An arginine projects from a helix of the target, a bacterial plasmid stabilization protein, amid hydrophobic side chains and other charged residues. The binder facing it is an antibody Fv.

Target sequence: MEIFQTADFTKQLRKFPKDSLRLYMVQEKRFRENLRDPRLHMKKLQGLDGVYSFRVTRLYRVLFYFQSSDAVVFFAIGHRKDVYR

Starting design: VH: QVQLQQSGPRLVRPSQTLSLTCAISGDSVSSKYVDWSWIRQSPSRGLEWLGRTIRYNEWYEDYAVSVKSRITVNPDTSRNQFTLQLNSVTPEDTALYYCARAGDPGDSDFHVNFSYWGQGTLVTVSS VL: QSALTQPASVSGSPGQSITISCTGTSSEIEDLEYLNWYQQHPDKAPKVLLYQVTERPSGVSSRFSGSKSGNTASLTISGLQAEDQADYHCSSYAENTGPVFGGGTKLTVL

Predicted complex (target, then binder):
């Protein structure tokens, strides 16, 4: 799976808590190897066409959409209470 | 067959800087996503993670809150090693210090478990 | 205060089964999927016994098994042997603190 990151995602990642950044790296590798890995806890978001999330930790999520069958775009990362706004 | 070999002084005076080195064989310190950590052990605090360096898109360092103001962990790509510097030590920094690598080479998952440990360096901080 | 709580000691006789608990004491550690167990003999570095709660590295006896329920993980050692006498540490990865270790459990084989 090819992963692209938006400028907003990269900005959010630089501000991401460093202790949780390590777990993002773990989940990014899982996603790259098999996006159907159940440890990702992937969900399709209601009300946002074509938008999906996966879990970094209990509190943090990554939002993405498919650019093609073999490419995705990560566009948001943040606390689950804030990231869906 | 990753191996970690530690070196550094065993006695450090209060207020000085504790410096330790971990030499790596069977892997590269520059291996992407690999967590190269320092961990210490004392009777009063048990095992305590101190900090790490990781190669991602750039070099990334992360430190435990308890030592964050005094610690530096640096990779040395030319010597294939990484270092610990702990400034302004006190007797409370007396401990057995380990370097460690998270995960195993060739594992398909990034694991946060420390599978490879150095031999340990007992550092005493006293006058 | 440690984010992971272990009993200070446990004991058992050869051939028995024993269980060592590791309980998350903070909401930051509610997901124990990154929970590891280490065995440490005197004067030796810790050795990975289990990772991701239940996974056993190559070379670790099937007598060692792990489980999780809620915020508590358990290490079970069946068919207890004299060489199992050691310290056992759980560890996990706390969201805002990084790697954390439990206080350790001394296992005595009677």
């Amino acid at each position: 799976m090819e992963i692209f990151q938006t400028a907003d995602f990269t900005k959010q990642l630089r501000k991401f808590p460093k202790d949780s950044l390590r777990l993002y790296m773990v989940q990014e590798k899982r996603f790259r190897e098999n996006l159907r890995d159940p440890r990702l806890h992937m969900k399709k978001l209601q009300g946002l066409d074509g938008v999906y999330s996966f879990r970094v930790t209990r509190l943090y999520r990554v939002l993405f959409y498919f650019q093609s069958s073999d490419a995705v775009v990560f566009f948001a990362i943040g606390h689950r209470k804030d990231v869906y706004r | 067959q990753v191996q970690l070999q530690q070196s550094g002084p065993r006695l450090v005076r209060p207020s000085q800087t504790l410096s330790l080195t971990c030499a790596i064989s069977g892997d590269s310190v520059s291996s992407k996503y690999v967590d190269w950590s320092w961990i210490r052990q004392s009777p009063s605090r048990g095992l305590e993670w101190l900090g790490r360096t990781i190669r991602y898109n750039e070099w990334y360092e992360d430190y435990a809150v308890s030592v964050k103001s005094r610690i530096t962990v640096n990779p040395d790509t030319s010597r294939n090693q990484f270092t610990l510097q702990l400034n302004s030590v006190t007797p409370e920094d007396t401990a057995l210090y380990y370097c460690a690598r998270a995960g195993d080479p060739g594992d398909s998952d990034f694991h946060v478990n420390f599978s490879y440990w150095g031999q340990g360096t007992l550092v005493t901080v006293s006058s | 205060q440690s984010a992971l709580t272990q009993p200070a000691s446990v004991s058992g006789s050869p051939g028995q089964s024993i269980t060592i608990s590791c309980t998350g004491t903070s909401s930051e550690i509610e997901d124990l999927e990154y929970l590891n167990w280490y065995q440490q003999h005197p004067d030796k570095a810790p050795k990975v016994l289990l990772y991701q709660v239940t996974e056993r590295p190559s070379g670790v006896s099937s007598r060692f098994s792990g489980s999780k329920s809620g915020n508590t993980a358990s290490l079970t050692i069946s068919g207890l042997q004299a060489e199992d006498q050691a310290d056992y540490h759980c560890s996990s990865y706390a969201e805002n603190t990084g790697p954390v270790f439990g206080g350790g459990t001394k296992l005595t084989v009677l």

All structures and binding outcomes here are computational estimates, and none has been measured. H: and L: mark the binder's heavy and light chains, while target residues, such as that arginine, R22, have no prefix. Numbering is sequential along each chain. Each candidate is made from the best design so far, and only improvements are carried forward.

What does L:G98N, in CDR-L3, do to affinity for the target?

Prediction: It reduces affinity sharply. The glycine only grazes D19, and with asparagine the complex cannot be modelled reliably. An added side chain may crowd this spot, or the loop may need glycine's backbone freedom.

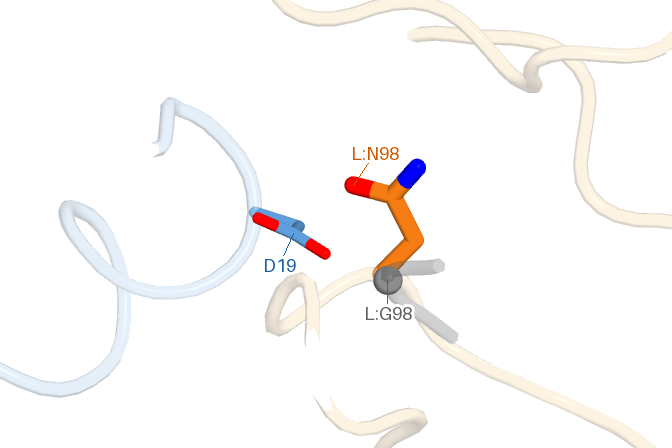
L:G98N near D19, overlaid on the earlier pose, with the old residue gray, the new one orange and target residues blue. These views use one predicted model apiece and draw its polar contacts as dashes; the text goes by what most predictions agree on, which may be fewer bonds.

What is the net effect on binding of H:Y56H, in CDR-H2?

Prediction: A large loss. The tyrosine rests against M25 and E28 and hydrogen-bonds to E28, whereas histidine yields no dependable bound structure. Its shorter ring probably cannot supply the same reach and packing.

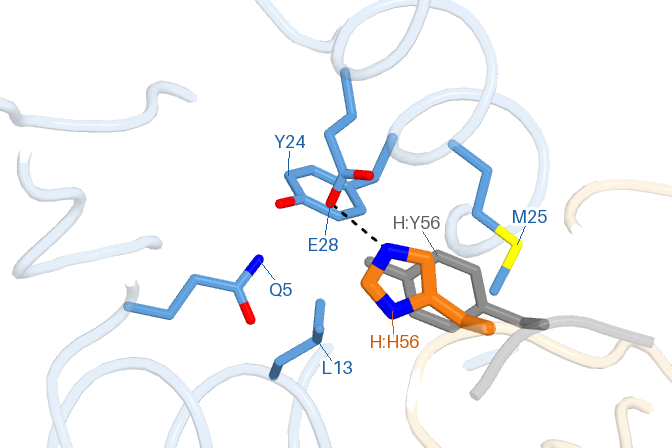
H:Y56H with Q5, L13, Y24, M25 and E28.

Does L:Y34N, in CDR-L1, hurt binding?

Prediction: Yes, binding suffers badly. The tyrosine covers L23 and hydrogen-bonds to R30. The candidate's placement is uncertain, but small, polar asparagine seems ill suited to spanning both partners.

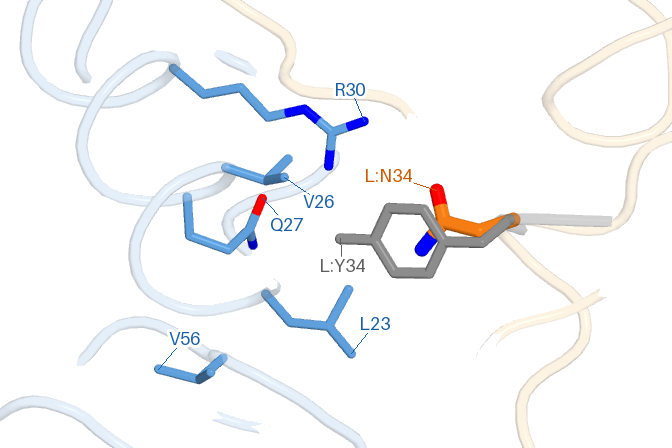
L:Y34N on the earlier pose, with L23, V26 and R30.

Would H:D109E, in CDR-H3, outcompete the best design so far?

Prediction: Plausibly not; they look evenly matched. Either acid forms a salt bridge with R39. Glutamate avoids a close approach to the like-charged E33, and H:Y56 gains packing on Y24, without evident benefit.

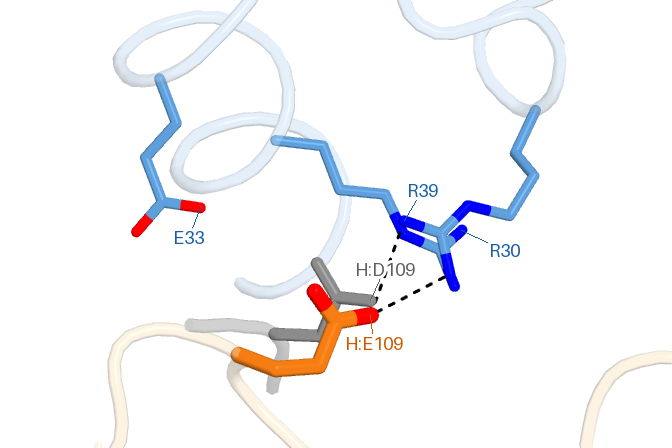
H:D109E with R30, E33 and R39.

How does L:E30G, in CDR-L1, affect the bound state?

Prediction: Its stability is essentially unaltered. The glutamate only brushes R58 and glycine makes no lasting contact, so there is apparently little to lose.

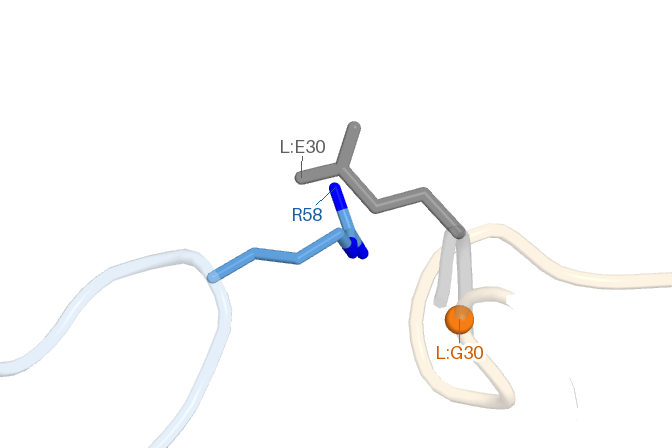
L:E30G beside R58.

Claim: H:V112G, in CDR-H3, makes a better binder. Agree or disagree?

Prediction: Disagree; it binds far worse. Valine touches L23 and V26 only lightly, yet glycine leaves no trustworthy pose. Those contacts hardly explain the loss; perhaps the branched side chain holds the loop in shape.

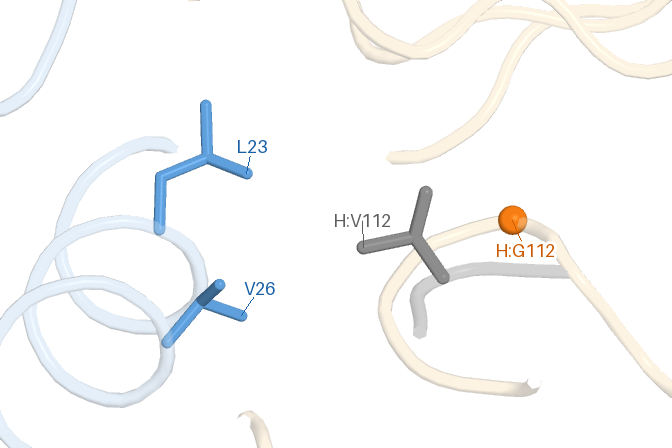
H:V112G on the earlier pose, with L23 and V26.

What does L:Y34F do to affinity?

Prediction: It reduces it. Phenylalanine retains the ring that meets L23 but lacks the hydroxyl for bonding to R30, and no reliable complex emerges. A ring alone appears insufficient.

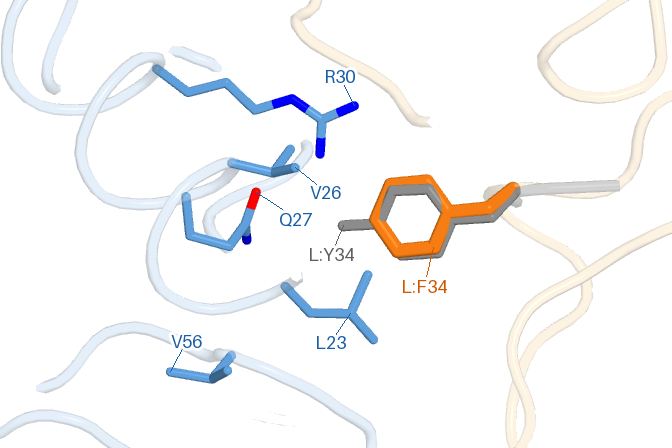
L:Y34F on the earlier pose, with L23, V26 and R30.

What is the net effect of L:Y34K on binding?

Prediction: A net loss. The binding geometry is unresolved, but lysine removes the ring from L23 and could bring positive charge near R30. Together, the asparagine, phenylalanine and lysine results suggest that both ring and hydroxyl matter.

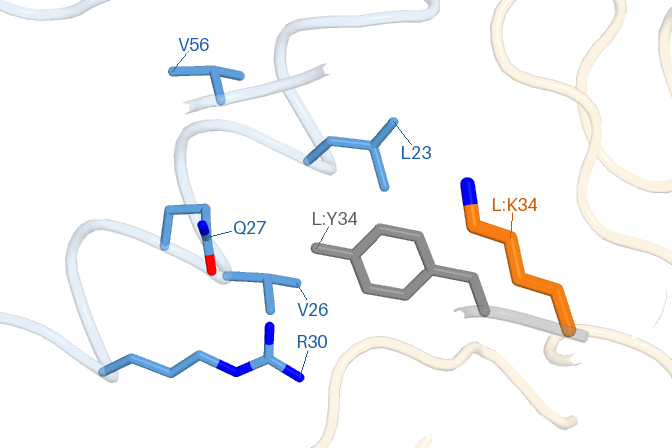
L:Y34K with L23, V26 and R30.

Does binding suffer with L:Y93M, in CDR-L3?

Prediction: No, it is essentially neutral. Tyrosine lies against D19, R22 and L23 and hydrogen-bonds to the D19 backbone; methionine keeps only the L23 contact. Elsewhere H:F110 gains R30, while L:Q52 loses R39 and L:E95 loses L59. Tyrosine's extra contacts seem to bring little net benefit.

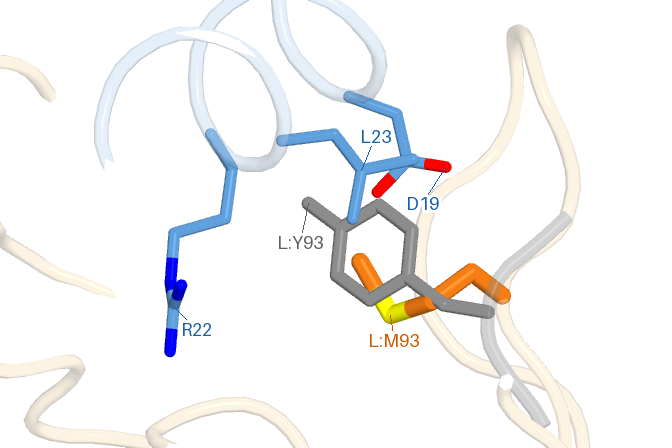
L:Y93M with D19, R22 and L23.

Would H:F110Y, in CDR-H3, beat the best design so far to the target?

Prediction: Probably not; the two look level. Phenylalanine packs against V26 and K29, tyrosine against K29 alone. A new salt bridge from H:E58 to R14 may offset the difference.

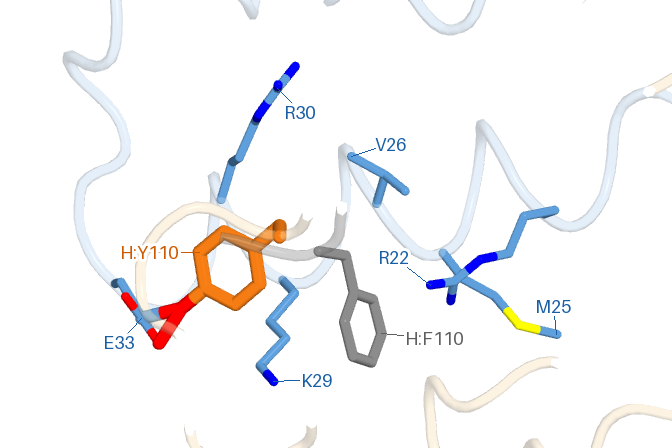
H:F110Y with V26, K29, R30 and E33.

How would you characterise the impact of H:Y33D, in CDR-H1, on the bound state?

Prediction: It is about as stable as before. Aspartate keeps the M25 contact and trades a hydrogen bond to E28 for a backbone one to R22. H:Y56 engages Y24 and H:E58 pairs with R14, while L:Q52 releases R39, so the changes may cancel.

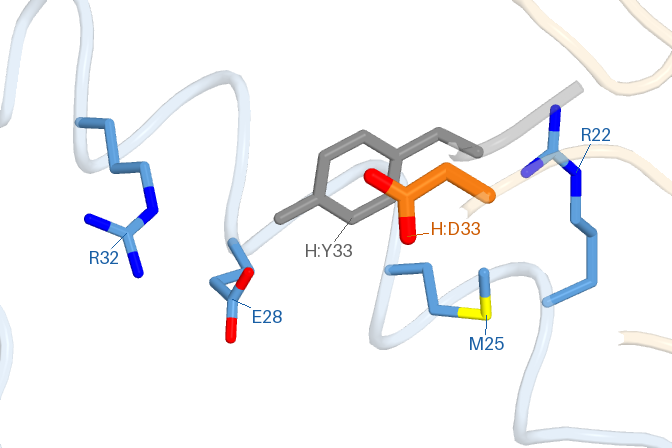
H:Y33D with R22, M25, E28 and R32.

Claim: L:E95F, in CDR-L3, improves binding. Agree or disagree?

Prediction: Disagree; it is about equal. Phenylalanine still leans on T57 but gives up glutamate's L59 contact and hydrogen bonds to T57 and the R58 backbone. The salt bridge from L:D31 to R55 also goes. New heavy-chain contacts with R14, R22 and Y24 may compensate.

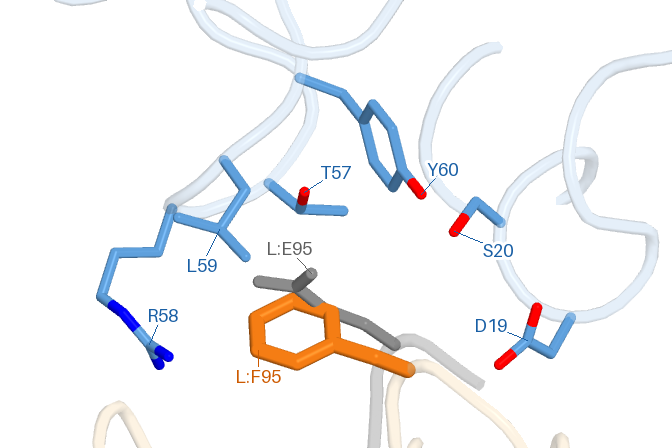
L:E95F with T57, R58 and L59.

What happens to affinity with H:I54D, in CDR-H2?

Prediction: It falls steeply. Isoleucine sits against R22 and M25, while aspartate gives no credible docked arrangement. Burying a carboxylate beside methionine probably costs more than the nearby arginine can repay.

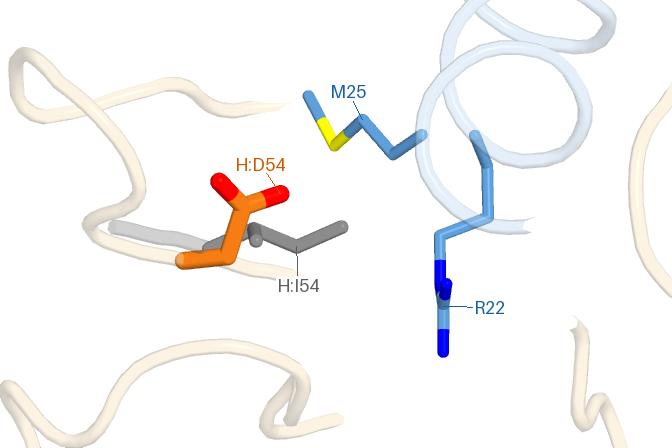
H:I54D on the earlier pose, with R22 and M25.

On balance, how does H:D35N, in CDR-H1, change binding?

Prediction: A large net loss. Aspartate nestles against R22 in a salt bridge, and the candidate has no well-defined pose. Asparagine is similar in size but neutral, which points to charge as the important feature.

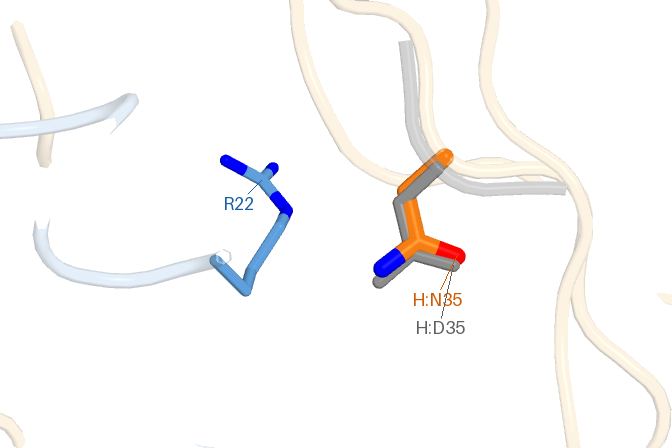
H:D35N on the earlier pose, with R22.

Is L:Y93H harmful to binding?

Prediction: No, it helps, and this becomes the best design so far. Histidine keeps the packing against D19 and L23 but drops tyrosine's R22 contact and hydrogen bond to the D19 backbone. H:R52 now bonds to that backbone, while L:T97 loses its bond to D19. A compact, polar ring may fit here better than tyrosine or methionine.

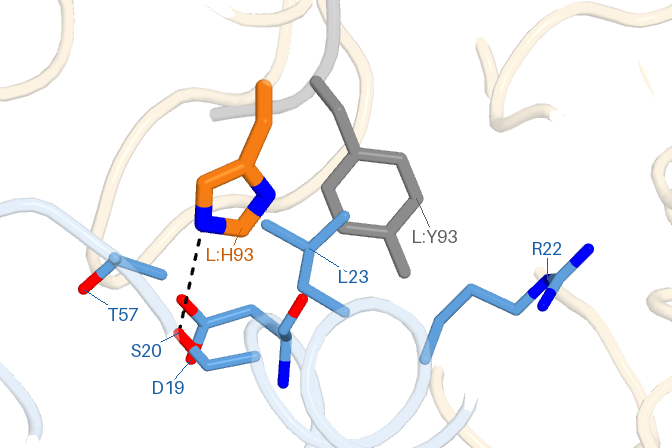
L:Y93H with D19, R22 and L23.

Would a candidate adding H:H111T, in CDR-H3, outcompete that design?

Prediction: Yes, plausibly, and the replacement is carried forward. Both residues hydrogen-bond to R22 through their backbone. Elsewhere H:Y60 gains packing on K18 and H:I54 loses it on R22. These contacts do not clearly explain the gain.

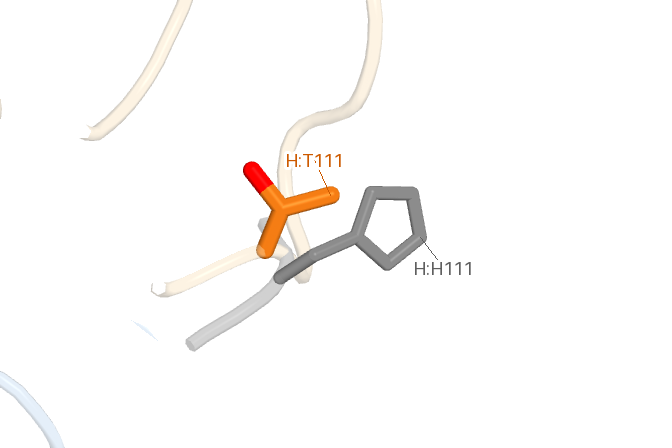
H:H111T, with no target residue close enough to be drawn.

What does the reversal L:H93Y now do to the bound state?

Prediction: It destabilises it, so histidine stays. Tyrosine contacts R22 instead of D19 and L23. H:R52 loses its bond to the D19 backbone and approaches the like-charged R22, and contacts with Y24 and R14 disappear, although H:Y60 gains M25. The larger ring may disturb its neighbours.

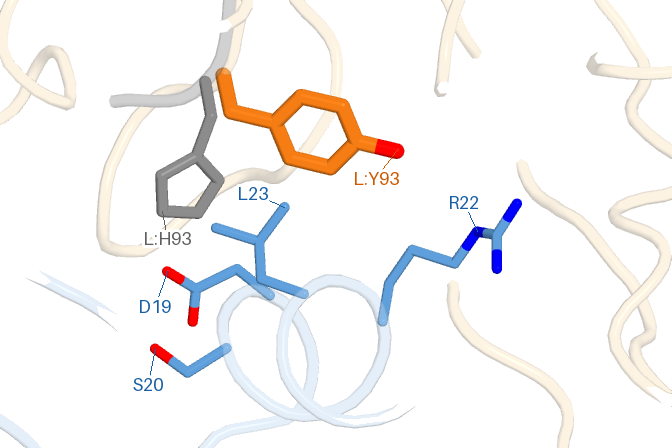
L:H93Y with D19, S20, R22 and L23.

Claim: H:I54F binds better than the best design so far. Agree or disagree?

Prediction: Agree, it binds better and is kept. In this background isoleucine reaches only M25, whereas phenylalanine spans L21, R22 and M25. H:A102 gains a backbone bond to R22 and H:S108 meets K29, though H:R52 leaves the D19 backbone and nears R22, and L:Q52 loses a bond to R30. Broader nonpolar coverage is a likely reason, consistent with aspartate's poor showing here.

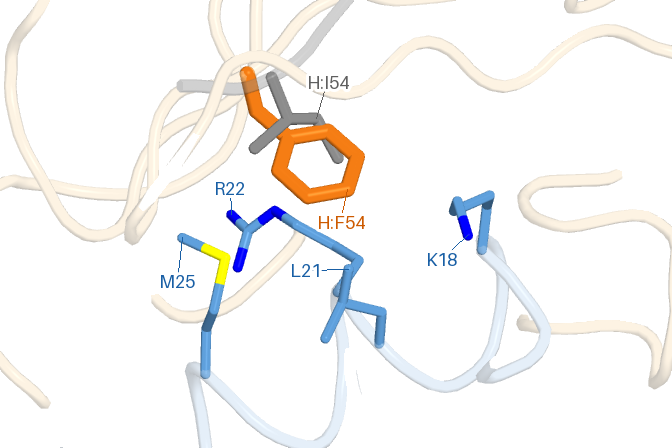
H:I54F with K18, L21, R22 and M25.

The best design overall combines L:Y93H, H:H111T and H:I54F, and is predicted to bind far better than the start.

Final design: VH: QVQLQQSGPRLVRPSQTLSLTCAISGDSVSSKYVDWSWIRQSPSRGLEWLGRTFRYNEWYEDYAVSVKSRITVNPDTSRNQFTLQLNSVTPEDTALYYCARAGDPGDSDFTVNFSYWGQGTLVTVSS VL: QSALTQPASVSGSPGQSITISCTGTSSEIEDLEYLNWYQQHPDKAPKVLLYQVTERPSGVSSRFSGSKSGNTASLTISGLQAEDQADYHCSSHAENTGPVFGGGTKLTVL

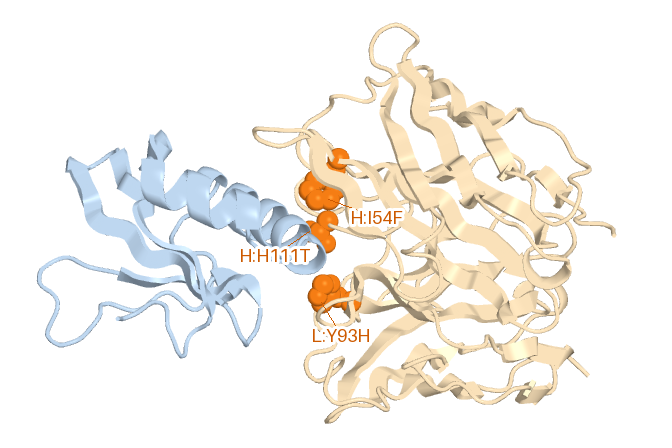
The whole final complex, with the target pale blue, the binder pale orange and side chains that differ from the start as orange spheres.

The predictions favor a binder that meets R22 with a negative charge at H:35 and covers the neighbouring L21 and M25 with a large hydrophobic ring at H:54. They favor tyrosine at H:56, for packing and hydrogen bonding around Y24, M25 and E28, and at L:34, beside L23. Histidine is preferred at L:93, against D19 and L23, and threonine at H:111. Glycine at L:98 and valine at H:112 are worth retaining despite their sparse contacts.

H:33, H:109, H:110, L:30 and L:95 each tolerate the replacement tried, without a predicted gain. The changes to avoid, on these predictions, are neutralising H:D35, putting an acid at H:54, replacing either key tyrosine, enlarging L:G98 and stripping the side chain from H:V112.